# Fitting a nanobody to an SsgA family protein

How do you cover a hydrophobic surface when charged side chains sit right beside it? That is the problem at this site on the SsgA family sporulation/cell division regulator from Nocardioides. Burying nonpolar groups is favorable, but taking water from a carboxylate is costly unless the binder offers it a polar partner.

Target: MDARGRSVELPAGLRYDPLDPWAVEIAFGRTGEEVRWLIGRELLMVGRTDPVGEGDVLVSPSIDERGRASVILELCSPSGRLIAQLSTRELTAFLDRTVAAVPPGTEQVDLDRLVAALVSASE

Starting nanobody: QLQLQESGPGLVKPSETLSLTCTVSGGSVSKVNTLLGWIRQPPGKGLEWIGHIYFGGYTNYNPSLENRVTISVDTSKNQFSLKLSSVTAADTAVYYCARIDILFPGTSKELVVYRGQGTLVTVSS

Co-folded model of the target and the binder:
Amino acid sequence: MDARGRSVELPAGLRYDPLDPWAVEIAFGRTGEEVRWLIGRELLMVGRTDPVGEGDVLVSPSIDERGRASVILELCSPSGRLIAQLSTRELTAFLDRTVAAVPPGTEQVDLDRLVAALVSASE
Amino acid sequence: QLQLQESGPGLVKPSETLSLTCTVSGGSVSKVNTLLGWIRQPPGKGLEWIGHIYFGGYTNYNPSLENRVTISVDTSKNQFSLKLSSVTAADTAVYYCARIDILFPGTSKELVVYRGQGTLVTVSS
Repeated sequence: MDARGRSVELPAGLRYDPLDPWAVEIAFGRTGEEVRWLIGRELLMVGRTDPVGEGDVLVSPSIDERGRASVILELCSPSGRLIAQLSTRELTAFLDRTVAAVPPGTEQVDLDRLVAALVSASE
Repeated sequence: QLQLQESGPGLVKPSETLSLTCTVSGGSVSKVNTLLGWIRQPPGKGLEWIGHIYFGGYTNYNPSLENRVTISVDTSKNQFSLKLSSVTAADTAVYYCARIDILFPGTSKELVVYRGQGTLVTVSS
């Protein structure tokens, strides 16, 4: 963290688009000042039980002030750090809806792009 | 730093099982948002996707090969493998292992693709 690594707790909204099945969109902030991030669906799934990170995102299990299971979502950048705390129960309900829409391993809209990336890769 | 290297027999008899292993170095085979897969290129033809494996053991195989393909992961050896059963001369090809890391830097989605150097497998009649 640099000198501007101040932690901020903001309300967060989650959205899932089956046409981008690998990602969950999270929105932070007030109306007109929202910051939107894409987070891997798998990262959120694993982060409910095990601390896990990818790039600028860390997801970890935690306990809230009332002793209920929670998930801490930390988003880091050179300009700052955002921390959101989500109810594990609510996150799980959300993720269950995404699994019903696009079960893991069936992300077929994204499959053609993944195959194209595989065949176009240079070493 | 992350590198993939195919290994396995270069010659397989018809009707037998083609078995290849991909060794991952410079990173873990068990990483979130990672797909591990196999592609091949028959002589004089384009690249063909064989299949891949995703977290939780989910697999997706090319429908034309589906009943003959198994892809699996060995985390203790940091490797993943391909088995293709009942091979014929049509299965002669250069086989590549591949890995895709799906990254989400901020508001975008990026794919980082790694591919091995390839290994020729000849099915001799």

Every structure and binding effect described here is a computational prediction, not a measurement. Numbering runs sequentially along each chain, without an antibody scheme. Substitutions are always in the binder, and each variant builds on the current lead, the best design so far.

## 1. I100→L

Judged against the starting design, I100→L confers essentially no change in predicted binding. In CDR3, isoleucine rests against target L114 and L118, while leucine reaches only L114. Binder R115 picks up contacts with target L118, which may compensate. The lead keeps isoleucine.

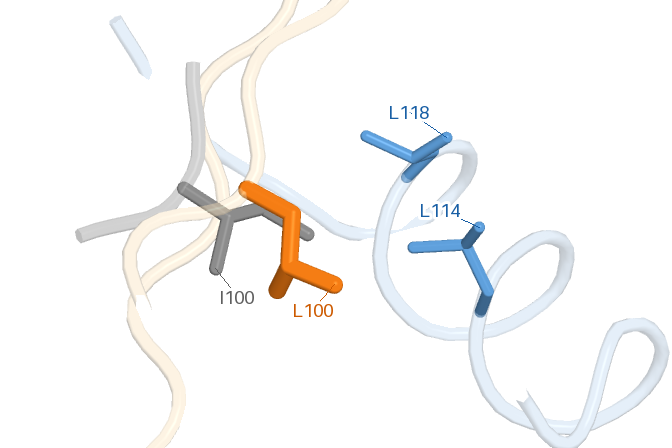
I100→L beside target L114 and L118, with the old side chain gray, the new one orange and target residues blue. The close-ups each come from a single predicted structure, whose polar contacts are dashed; the description keeps to bonds found in a majority of the models.

## 2. Y58→V and F104→T

Against the current lead, Y58→V with F104→T likely loses on predicted binding. Y58 in CDR2 lies on target P104 and G105, while F104 in CDR3 nestles among target W22, A23, L38, I39 and G40. The variant cannot be placed reliably, and losing either ring could be responsible.

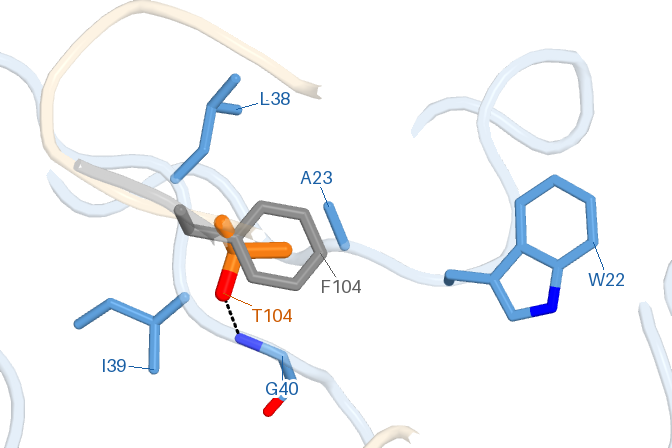
F104→T with target W22, A23, L38, I39 and G40.

## 3. V32→E and F104→V

Owing to V32→E and F104→V, the modelled complex weakens. V32 in CDR1 touches target E42, V46 and V52, so glutamate would bring charge to a partly greasy, already acidic spot. Valine at binder 104 would fill less space than phenylalanine. With no dependable pose, both explanations remain guesses.

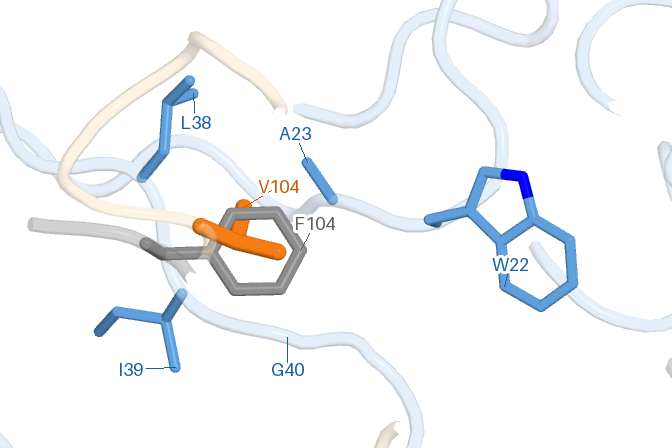
F104→V, with the variant laid onto the earlier design's pose, near target W22, A23, L38, I39 and G40.

## 4. F55→I

Compared with the current lead, F55→I is predicted to diminish binding. The CDR2 phenylalanine leans on target E42, whereas the variant finds no convincing binding arrangement. Perhaps a flat ring fits here better than a branched side chain. Phenylalanine stays.

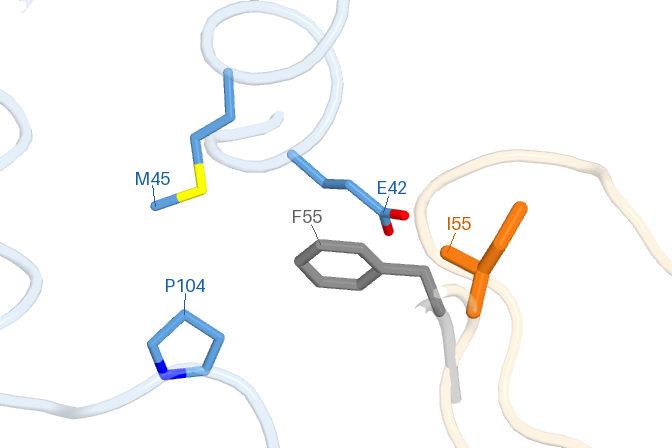
F55→I near target E42, M45 and P104.

## 5. N33→H

Against the current lead, N33→H likely wins on computed binding and is carried forward. In CDR1, asparagine makes a backbone hydrogen bond with target E42. Histidine packs against target G40, E42 and L43 and hydrogen-bonds to the backbone of R41 and E42. This broader fit seems to outweigh some packing lost elsewhere.

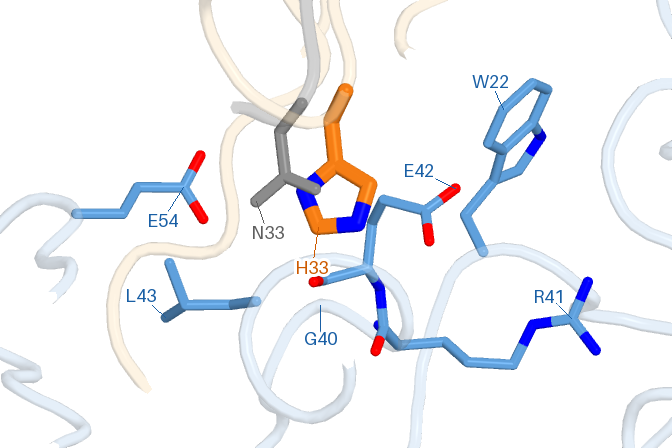
N33→H among target G40, R41, E42 and L43.

## 6. Y58→T

With Y58→T, the modelled complex holds about as well as before. Tyrosine covers target P104 and G105, and threonine keeps only G105, suggesting that the proline contact is dispensable in this background. The lead retains tyrosine.

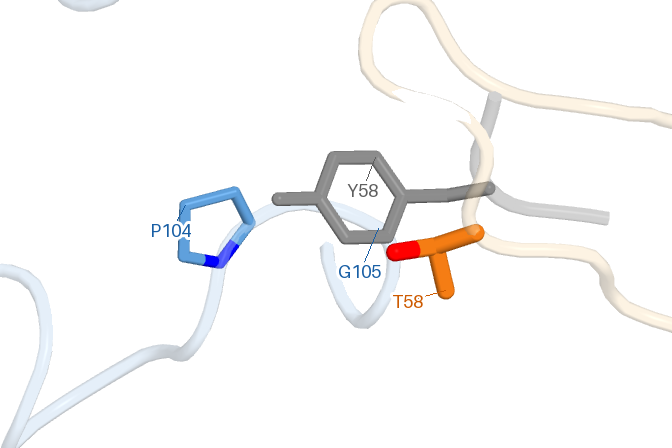
Y58→T beside target P104 and G105.

## 7. Y58→F

Judged against the current lead, Y58→F confers diminished predicted binding. Tyrosine sits on target P104 and G105, but this variant has no trustworthy pose to compare. Since threonine is tolerated, a hydroxyl may matter, although no modelled hydrogen bond confirms that.

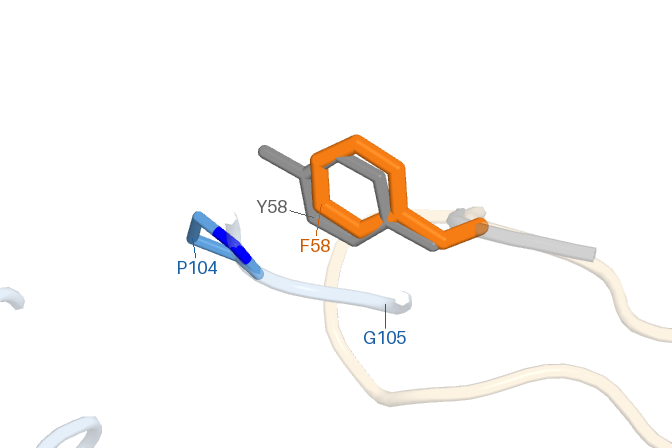
Y58→F beside target P104 and G105.

## 8. Y54→Q and L111→F

Against the current lead, Y54→Q with L111→F likely wins on predicted binding by a wide margin, and both are kept. In CDR2, glutamine preserves tyrosine's packing on target W22 and hydrogen-bonds to target E42 and E107. In CDR3, phenylalanine reaches target L114, where the lead's leucine has no lasting contact.

A neutral amide can donate hydrogen bonds to carboxylates, and a larger hydrophobe can cover more helix. Either could drive the gain.

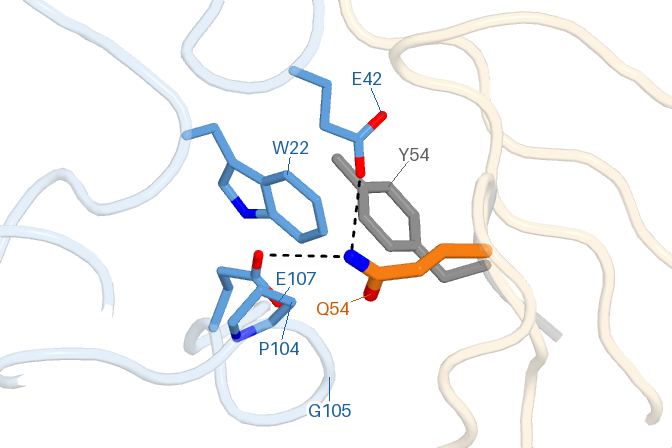
Y54→Q among target W22, E42, P104, G105 and E107.

## 9. F55→H, G106→F and T107→F

Owing to F55→H, G106→F and T107→F, the complex is predicted to weaken. Binder 55 trades packing on target V46 for contact and a hydrogen bond with E42. In CDR3, F106 only grazes target D56, and the backbone hydrogen bond to target L38 moves from binder 106 to 107.

Previously peripheral, binder 107 now packs on target W37, D56, V57 and L75. However, binder Q54 and F104 both lose target W22, and Q54 loses its bond to target E42. The new patch may come at the expense of the established one.

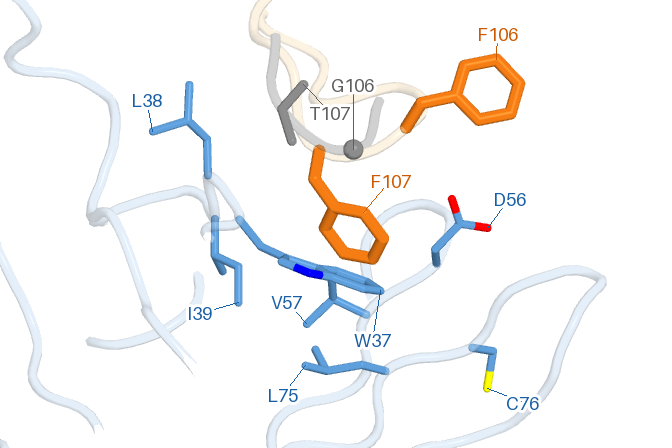
T107→F and G106→F near target W37, L38, D56, V57 and L75.

## 10. Q54→K and Y58→F

Relative to the current lead, Q54→K with Y58→F confers weaker computed binding. Lysine replaces glutamine's hydrogen bonds to target E42 and E107 with salt bridges, and binder F58 touches target G105 as well as P104. These contacts do not explain the loss. Desolvating lysine may be costly, but Y58→F is already unfavorable alone in variant 7.

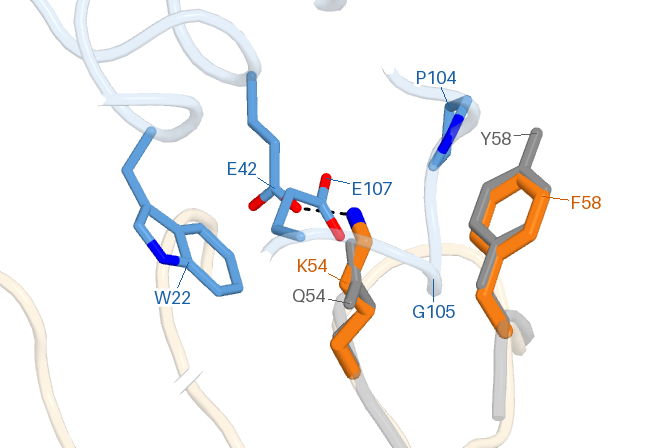
Q54→K and Y58→F with target W22, E42, P104, G105 and E107.

## 11. H33→L, I102→L and T107→N

Against the current lead, the combination of H33→L, I102→L and T107→N likely wins on predicted binding, and all three are carried forward. Binder L33 keeps target G40 and the backbone hydrogen bond to E42, exchanging packing on target E42 and L43 for E54. Binder 102 still lies on target W22, and 107 still only brushes target R36 and L38.

Binder L103 also gains target E54, while V113 and R115 gain target A117 and S122, respectively. Better overall seating is plausible, but no single substitution can claim it.

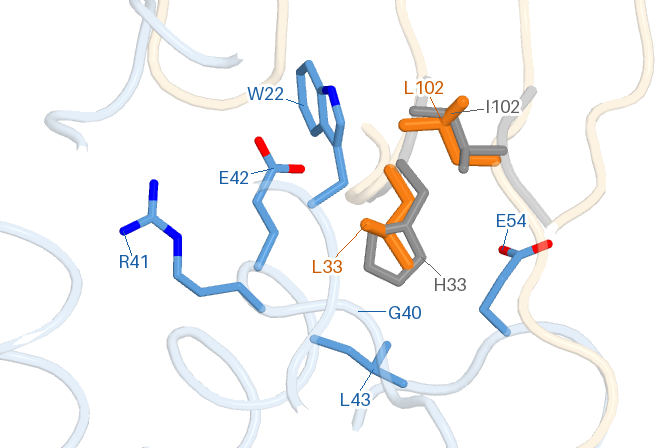
H33→L and I102→L near target W22, G40, E42, L43 and E54.

## 12. F104→G, N107→D and E110→Y

Owing to F104→G, N107→D and E110→Y, the modelled complex weakens sharply. Glycine vacates the patch formed by target W22, A23, L38 and G40. Aspartate finds no steady partner, and tyrosine gives up binder E110's salt bridge to target R113. Binder G106 and K109 also lose their bonds to target L38 and D20, suggesting that much of CDR3 loosens.

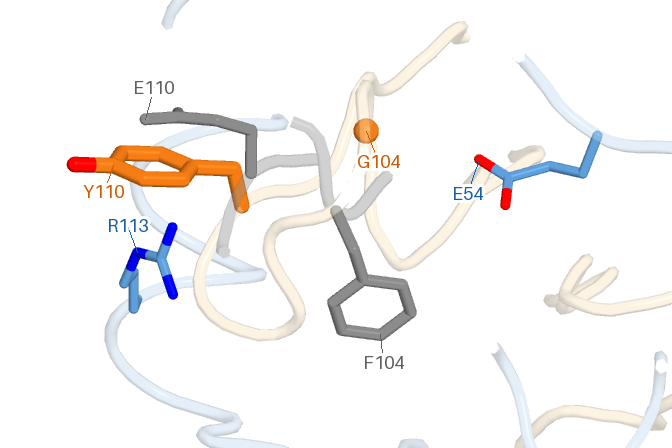
F104→G and E110→Y, with the old binder laid onto the new pose, near target E54 and R113.

## 13. L102→W and F104→M

Judged against the current lead, L102→W with F104→M confers greatly diminished predicted binding. Tryptophan still meets target W22, and methionine touches all of phenylalanine's partners plus target I39. The contacts alone cannot account for this result. Crowding at binder 102 or replacing a rigid ring with a flexible chain might.

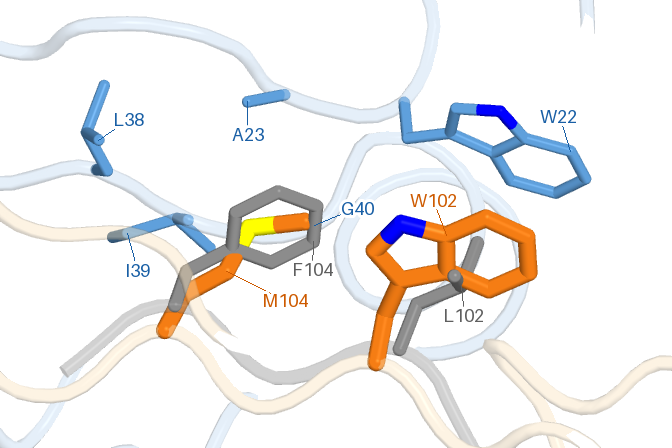
F104→M and L102→W among target W22, A23, L38, I39 and G40.

## 14. V32→I, L33→G and F111→L

Against the current lead, the set V32→I, L33→G and F111→L likely loses heavily on computed binding. Isoleucine adds target L43. Glycine keeps the backbone bond to target E42 but sheds packing on G40 and E54, and binder L111 retains target R113 without reaching A117. Binder Q54 also loses its bond to target E107. Less burial and a floppier CDR1 are both possible causes.

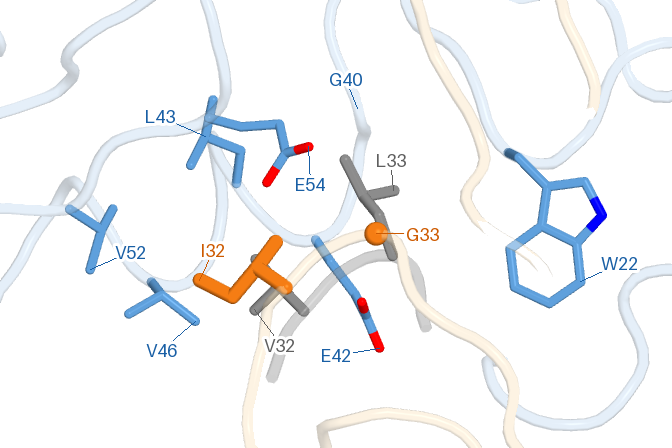
V32→I and L33→G near target G40, E42, L43, V46, V52 and E54.

## 15. F55→V, F111→S and Y114→E

With F55→V, F111→S and Y114→E, the predicted complex becomes much weaker. Valine loses target V46, and serine only skims target R113, where phenylalanine covers both R113 and A117. Glutamate, at the end of CDR3, loses a faint contact with target L118. Binder Q54's bonds to target E42 and E107 also vanish, so the disruption seems to spread.

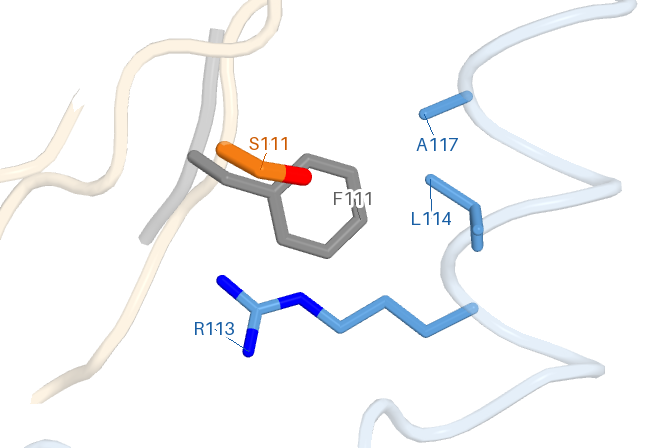
F111→S beside target R113, L114 and A117.

## 16. L35→Y, F111→Y and Y114→L

Compared with the current lead, L35→Y, F111→Y and Y114→L are expected to diminish binding severely. Binder 35 in CDR1 still touches target W22, and binder 114 shifts from grazing target L118 to packing on E123. Binder Y111 loses target A117 and hardly meets R113, while binder Q54 loses target W22, E42 and E107. Extra bulk at 35 might displace the glutamine, though that is not isolated here.

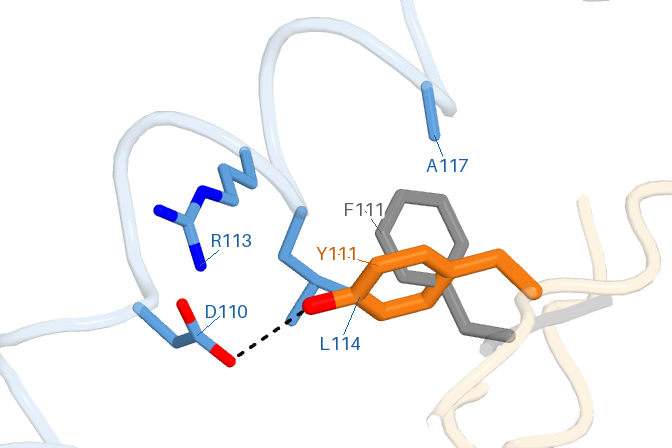
F111→Y beside target D110, R113, L114 and A117.

## 17. Y58→D

Against the current lead, Y58→D likely loses on predicted binding. Aspartate keeps target P104 but not G105, and the hydrogen bonds from binder Q54 to target E42 and binder G106 to target L38 disappear. Since small, neutral threonine is tolerated earlier, negative charge near an acidic surface is a likelier cause than size.

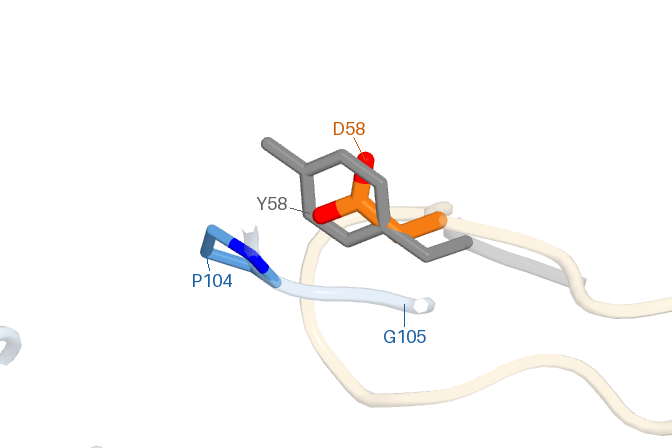
Y58→D beside target P104 and G105.

## What this target wants

The best design is variant 11, predicted to bind far better than the start, with a confidently modelled interface. It carries N33→L, Y54→Q, I102→L, T107→N and L111→F.

Final nanobody: QLQLQESGPGLVKPSETLSLTCTVSGGSVSKVLTLLGWIRQPPGKGLEWIGHIQFGGYTNYNPSLENRVTISVDTSKNQFSLKLSSVTAADTAVYYCARIDLLFPGNSKEFVVYRGQGTLVTVSS

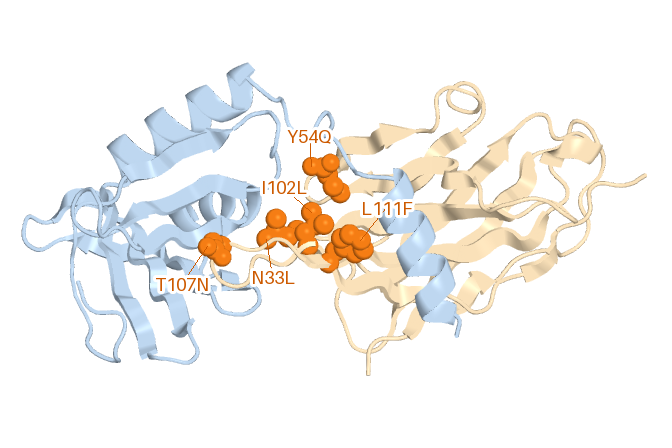
The whole final complex, with the target pale blue, the binder pale orange and side chains that differ from the start as orange spheres.

The predictions favor hydrophobic cover around target W22, supplied by binder L35, L102 and F104. Every variant replacing F104 fares worse, although each carries other substitutions too. Binder V32 and F55 cover target V46, and L33 adds packing beside its backbone bond to target E42. Along the target's C-terminal helix, the favored design places nonpolar I100, F111 and V113, supported by framework I39, L47 and W49.

For polar contacts, the predictions favor a neutral donor at binder 54 between target E42 and E107, and tyrosine or perhaps threonine at binder 58. The best design also keeps binder G106's backbone bond to target L38, and salt bridges from binder K109 and E110 to target D20 and R113.

They argue against shrinking the rings at binder 55, 104 and 111, putting an acid at 58, or adding bulk that gains new contacts while disturbing those of binder Q54.